# Minibinder variants against 1,3,4,6-tetrachloro-1,4-cyclohexadiene hydrolase

The target is bacterial 1,3,4,6-tetrachloro-1,4-cyclohexadiene hydrolase.

Target sequence: MTTSFRDKKKFSTVHGKQMAYIEEGTGDPIVFLHGNPMSSYLWRNVMPHLAGKGRLIAPDLIGMGDSDKLDNSGPDSYTFVEHRKYLFALLEQLGVTDNVTLVIHDWGSGLGFHWAHTHPGAVKGIAFMEAIVETRDS

Starting binder sequence: ESLIEELKKIKTLDEFIDFIKKNAGDVDAKFLKSQIKNFDADLVRSIADKFEKEIKKNGDEESEEEKEEFLLLLIIAALIAR

Folding the sequences together gives this model.
Amino acid sequence: MTTSFRDKKKFSTVHGKQMAYIEEGTGDPIVFLHGNPMSSYLWRNVMPHLAGKGRLIAPDLIGMGDSDKLDNSGPDSYTFVEHRKYLFALLEQLGVTDNVTLVIHDWGSGLGFHWAHTHPGAVKGIAFMEAIVETRDS
Amino acid sequence: ESLIEELKKIKTLDEFIDFIKKNAGDVDAKFLKSQIKNFDADLVRSIADKFEKEIKKNGDEESEEEKEEFLLLLIIAALIAR
Repeated sequence: MTTSFRDKKKFSTVHGKQMAYIEEGTGDPIVFLHGNPMSSYLWRNVMPHLAGKGRLIAPDLIGMGDSDKLDNSGPDSYTFVEHRKYLFALLEQLGVTDNVTLVIHDWGSGLGFHWAHTHPGAVKGIAFMEAIVETRDS
Repeated sequence: ESLIEELKKIKTLDEFIDFIKKNAGDVDAKFLKSQIKNFDADLVRSIADKFEKEIKKNGDEESEEEKEEFLLLLIIAALIAR
């Protein structure tokens, strides 16, 4: 198979910006939330081993991966509040509502835990692990 | 094979939590333990075996990134098994 990772991505528009995500399978949602400066590519070696275990969803956060960039780029852009705005709208649009397992790596822990806090009863489990080895600048 | 061989000896949730704490660094063990009602060691080991076979099929040595991916897979497997 020579299909590129980008060719697997689906796209939705939220708040006037296009967000990319990987979506595979059916059933209870398992949502993979990457940290900075990563993308859904982080999950490429994890997600295949969960095939058939649920509806696997891995978004690219706004400004990362294949998602659109914000119009402003400076120290006041890409804040937690802005990332929350786009991520939460995407998850709502995708119908992520119940029996959700959140998979959180590094920086994404704030967004994932906040989503769980604001959606009581929706989350059946959270896999959280802070990175032992972070992605390095090349 | 130290991670896989250590995992094969694990039969209880407490042993699993200790294994994750030892190998994953900064993990909220109390939170993780509270989420797992019925630990299924066989399911966790099954996912681990498949991951190990894919790494060895490619001829790769285990990197820190692969170790992280492996440990995260084990946590997910434990959570979805419930």

All structures and binding outcomes here are computational predictions, and none comes from an experiment.

## F51E

F51E, in binder helix 4, ranks far lower than the starting design, which remains the baseline. F51 rests against target H49, whereas the glutamate variant cannot be placed reliably on the target. A flexible, charged side chain is probably a poor substitute for a ring lying against the histidine.

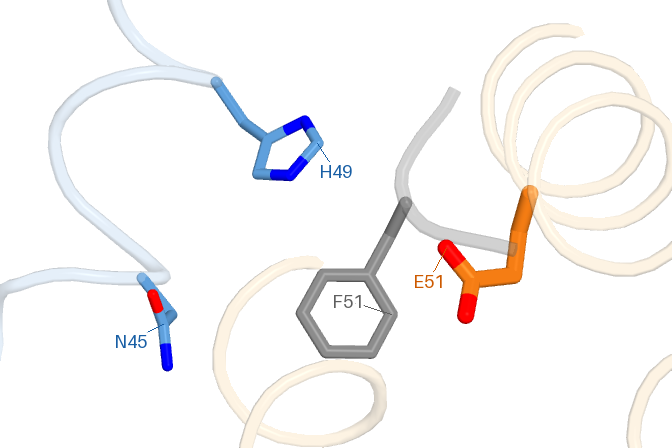
F51E, with the old side chain in gray, the new one in orange and target N45 and H49 in blue. Dashes in these pictures mark polar contacts in a single prediction; the text counts only contacts that most of the models share.

## F31Y

In helix 3, F31Y is predicted to be harmful. The binder's F31 sits against target F113 and I126, and adding a hydroxyl leaves the binding mode uncertain. This nonpolar patch may offer the hydroxyl neither room nor a hydrogen-bond partner.

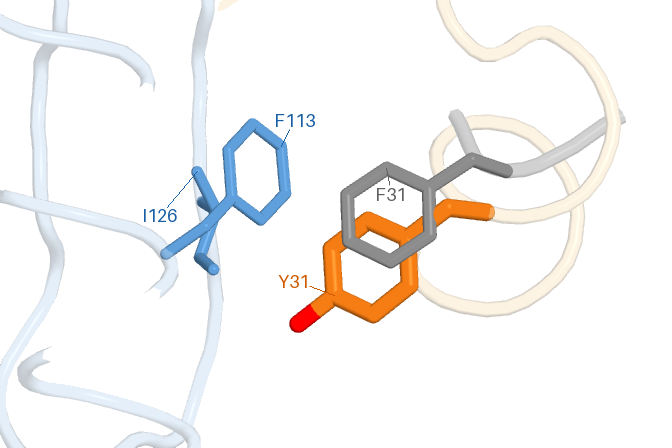
F31Y beside target F113 and I126.

## Q35K

Predicted binding is much weaker with Q35K, also in helix 3. Q35 lies along target G125 and I126 and hydrogen-bonds to the I126 backbone; with lysine, no dependable complex emerges. An amide can both donate and accept hydrogen bonds, and the longer, charged lysine probably cannot reproduce its fit.

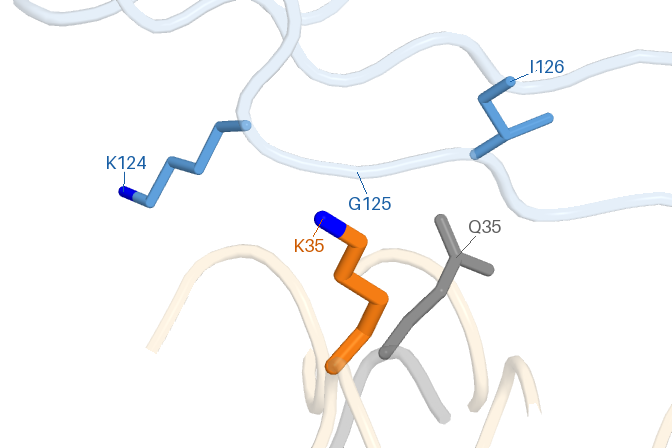
Q35K with target K124, G125 and I126.

## E54I

The helix 4 substitution E54I comes out far behind in the prediction. E54 only grazes target H49, and the variant has no well-defined placement. So light a contact does not explain so large a loss.

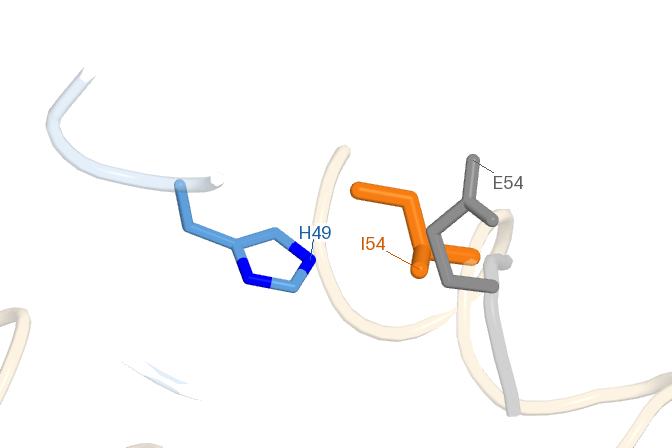
E54I near target H49, with the variant laid onto the earlier design's pose.

## L72V

L72V, in helix 5, scores far below the baseline. L72 nestles among target W43, V103 and M129, while the valine variant's position on the target is unresolved. Valine is shorter and less favorable in a helix, so it may both underfill this hydrophobic site and destabilize the binder.

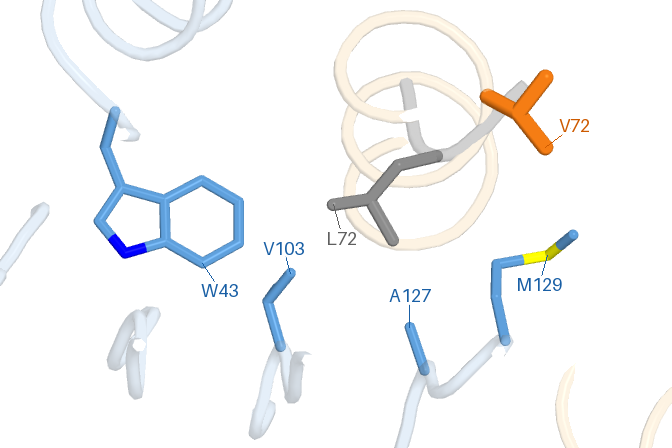
L72V among target W43, V103, A127 and M129.

## N23D

N23D, in helix 2, ranks higher and becomes the baseline. Neither asparagine nor aspartate keeps a consistent contact with the target. Elsewhere, binder K50 gains packing against target H49, and binder R82 loses its packing against target K124. The benefit may be indirect, as the contacts give no clear cause.

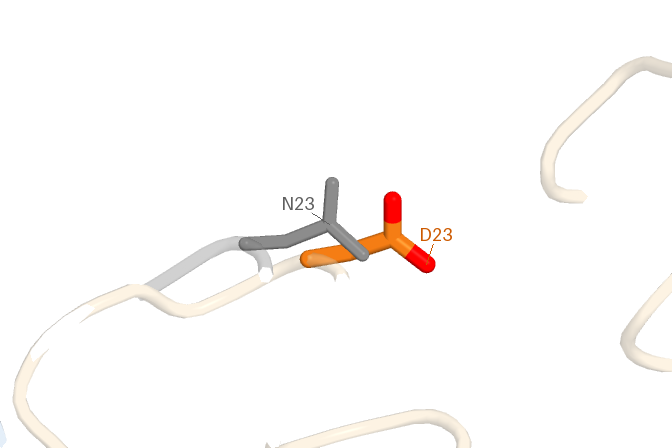
N23D, with no target residue near enough to draw.

## E69L

Predicted binding is weaker with E69L in helix 5, so glutamate stays. E69 lies against target N45 and V46, whereas leucine meets L42 and V46 and the binder shifts. Binder F31 and L72 pick up target F128, and binder L71 picks up M129, but binder K50 and L73 lose target H49 and V46, respectively. The added hydrophobicity seems to draw the binder into a less favorable arrangement.

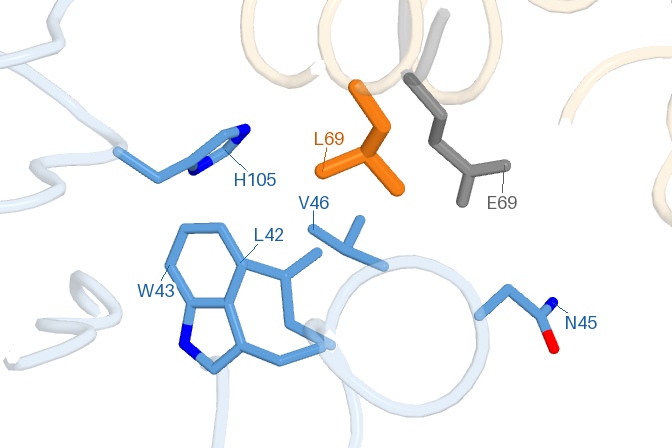
E69L with target L42, W43, N45, V46 and H105.

## E68Q

E68Q, in helix 5, is predicted to be helpful and is carried forward. E68 touches target I132 and hydrogen-bonds to the V133 backbone; glutamine keeps only the I132 contact. Removing a charge beside nonpolar residues may be worth more than the lost bond.

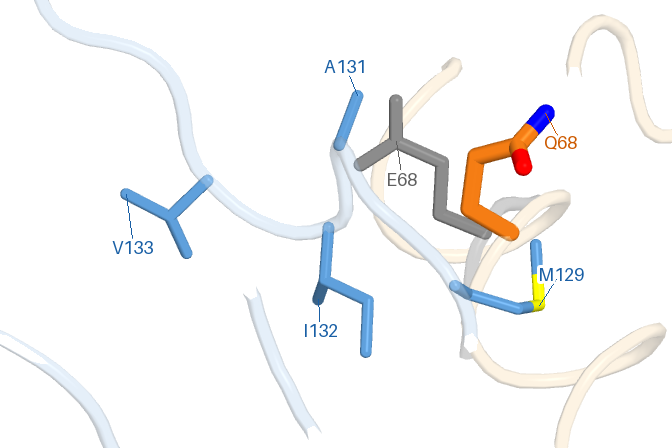
E68Q beside target M129, A131, I132 and V133.

## R82N

At the binder's C-terminus, R82N comes out ahead in the prediction and joins the baseline. In the preceding baseline, R82 is back against target K124. Asparagine keeps that contact and hydrogen-bonds to the K124 backbone, while binder I80 gains a backbone hydrogen bond to the same residue. A short, neutral amide plausibly approaches this lysine more easily than a positive arginine does.

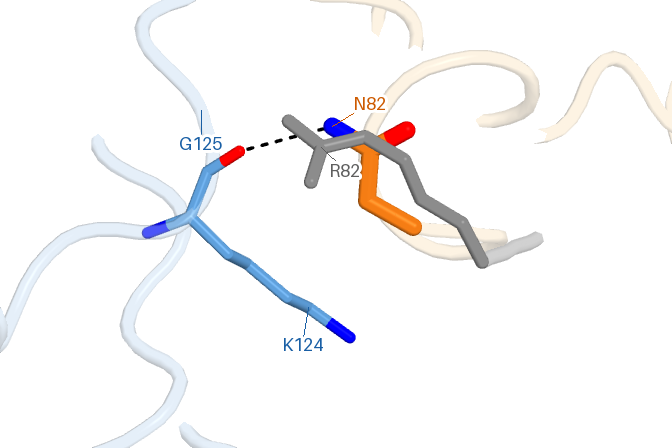
R82N next to target K124 and G125.

## E65R

E65R, in helix 5, is predicted to be harmless but no improvement, and is not kept. E65 only brushes target R44 in the baseline, and arginine puts a like charge near it. Tolerance of a charge reversal suggests that this pairing contributes little.

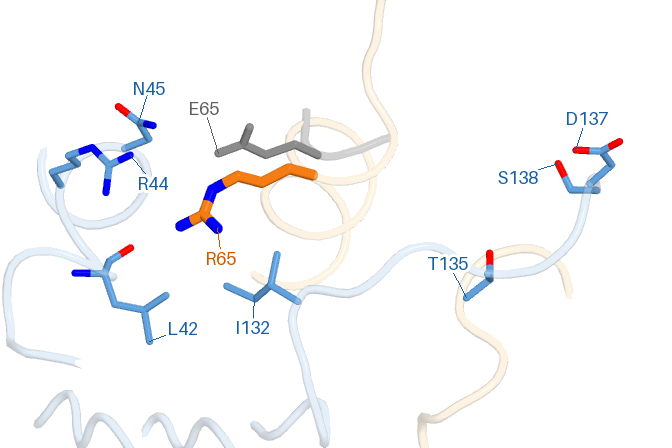
E65R with nearby target residues, including L42, R44 and N45.

## F51Y

F51Y, in helix 4, scores above the baseline and replaces it. Tyrosine preserves the ring's contact with target H49, while binder E54 gains a hydrogen bond to H49 and binder I47 settles against target K53. Together with F51E, this suggests that the position favors an aromatic ring. The hydroxyl has no evident bonding partner, so the gain may come through the neighboring contacts.

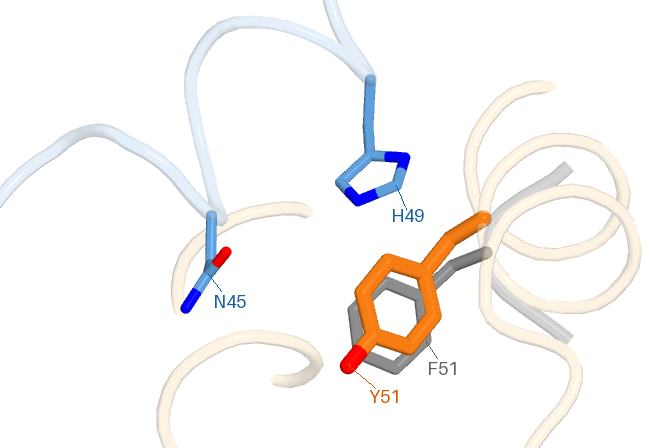
F51Y beside target N45 and H49.

## I76W

I76W, in helix 5, ranks far lower than the baseline. I76 fits against target L50 and V103, and with tryptophan the model finds no convincing docking. The bulky indole is probably too large for this site.

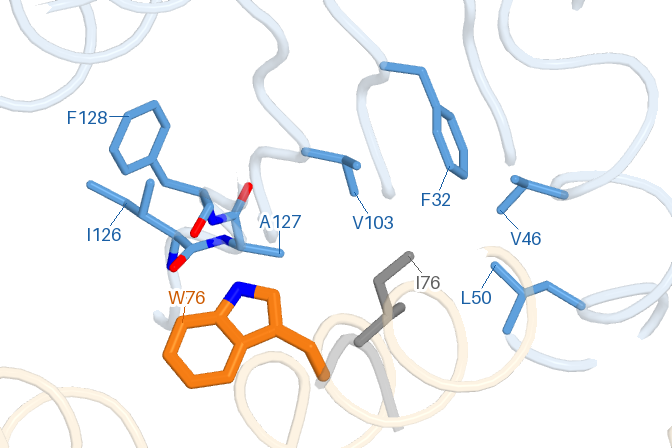
I76W laid onto the earlier design's pose, amid target residues including F32, L50 and V103.

## K50Y

In helix 4, K50Y is predicted to be very harmful. K50 hydrogen-bonds to the backbone of target P48 in the baseline, while the variant's placement is uncertain. A rigid ring may be unable to reach the carbonyl as the flexible lysine does.

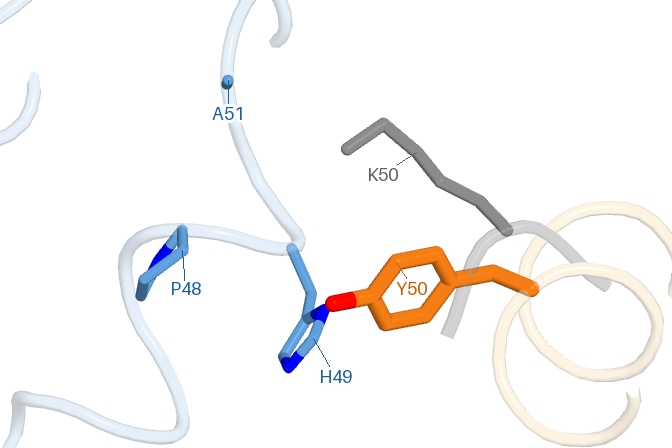
K50Y laid onto the earlier design's pose, near target P48, H49 and A51.

## I80Y

Predicted binding is far weaker with I80Y, near the end of helix 5. I80 contacts target I30 and T101 and makes a backbone hydrogen bond to K124. The variant yields no trustworthy complex, perhaps because the larger ring crowds this surface and displaces the helix end.

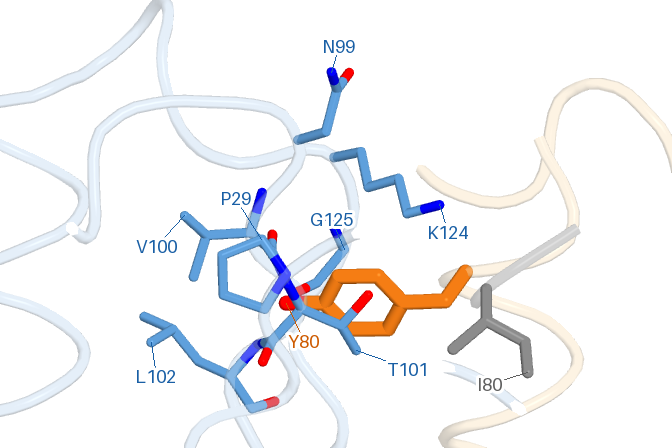
I80Y laid onto the earlier design's pose, with target residues including T101, K124 and G125.

## I47E

The helix 4 substitution I47E comes out behind in the prediction. I47 leans on target K53, but glutamate makes no lasting contact, and binder Y51 and E54 both lose target H49. Although the charges are opposite, no salt bridge forms. Isoleucine may help hold helix 4 in place by packing along the lysine's hydrocarbon stem.

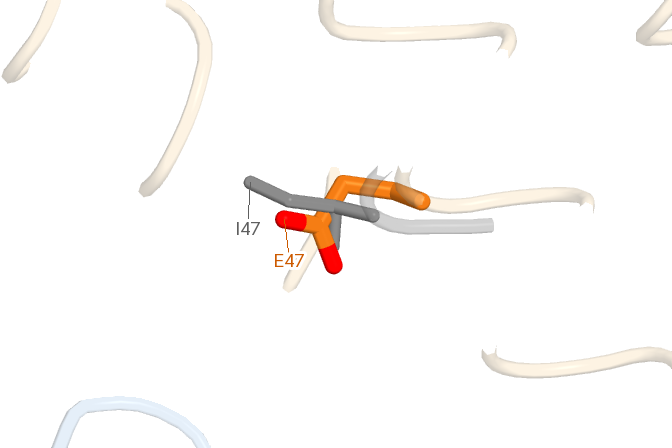
I47E, with the old binder laid onto the new pose and no target residue near enough to draw.

## I76L

I76L, in helix 5, scores far below the baseline. Isoleucine's fit against target L50 and V103 gives way to a complex that cannot be modelled with confidence. Leucine has the same volume but branches differently, so this result and I76W suggest that shape matters here as well as size.

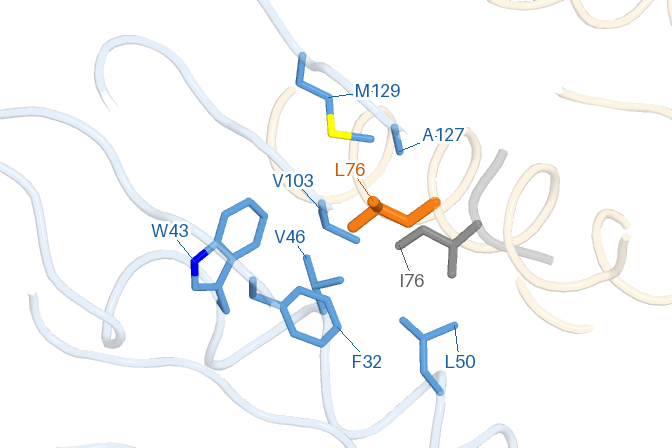
I76L among target residues including V46, L50 and V103.

## Final design: N23D, F51Y, E68Q and R82N

The best design overall carries these four substitutions. It ranks far higher than the start, and its interface is predicted with confidence.

Final binder sequence: ESLIEELKKIKTLDEFIDFIKKDAGDVDAKFLKSQIKNFDADLVRSIADKYEKEIKKNGDEESEEEKQEFLLLLIIAALIAN

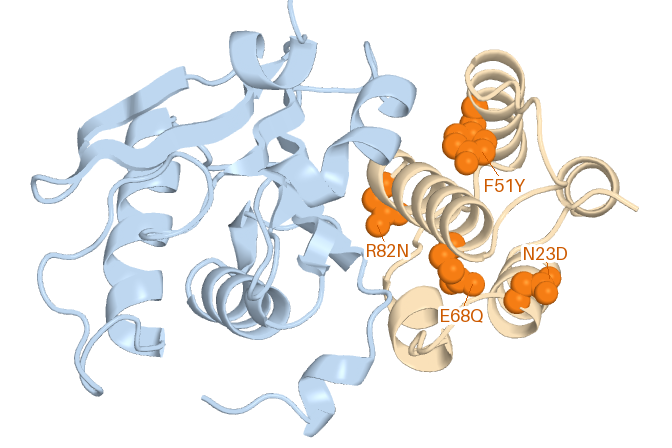
The whole final complex, with the target in pale blue, the binder in pale orange and the side chains that differ from the start as orange spheres.

## What this target wants from a binder

The predictions favor a closely fitted hydrophobic face on binder helix 5. L72, L73 and I76 cover the target patch around V46, L50 and V103, while binder I75, L79 and I80 extend across the target's strands. Leucine is preferred at 72 and isoleucine at 76 and 80. On helix 3, the predictions favor phenylalanine at 31, against target F113 and I126, and glutamine at 35 to bond with the target backbone.

Around target H49, the favored binder residues are an aromatic at 51, preferably tyrosine, hydrogen-bonding K50 and E54, and nonpolar I47. Neutral amides rank above the original charged residues at 68 and 82. Aspartate is favored at 23 without steady target contact, and position 65 tolerates either charge.

The predictions argue against shrinking L72, enlarging I76 or I80, changing the branching at 76 and adding a hydroxyl at 31. They also disfavor placing a charge at 35, 47 or 51, and trading K50, E54 or E69 for the more hydrophobic residues tried.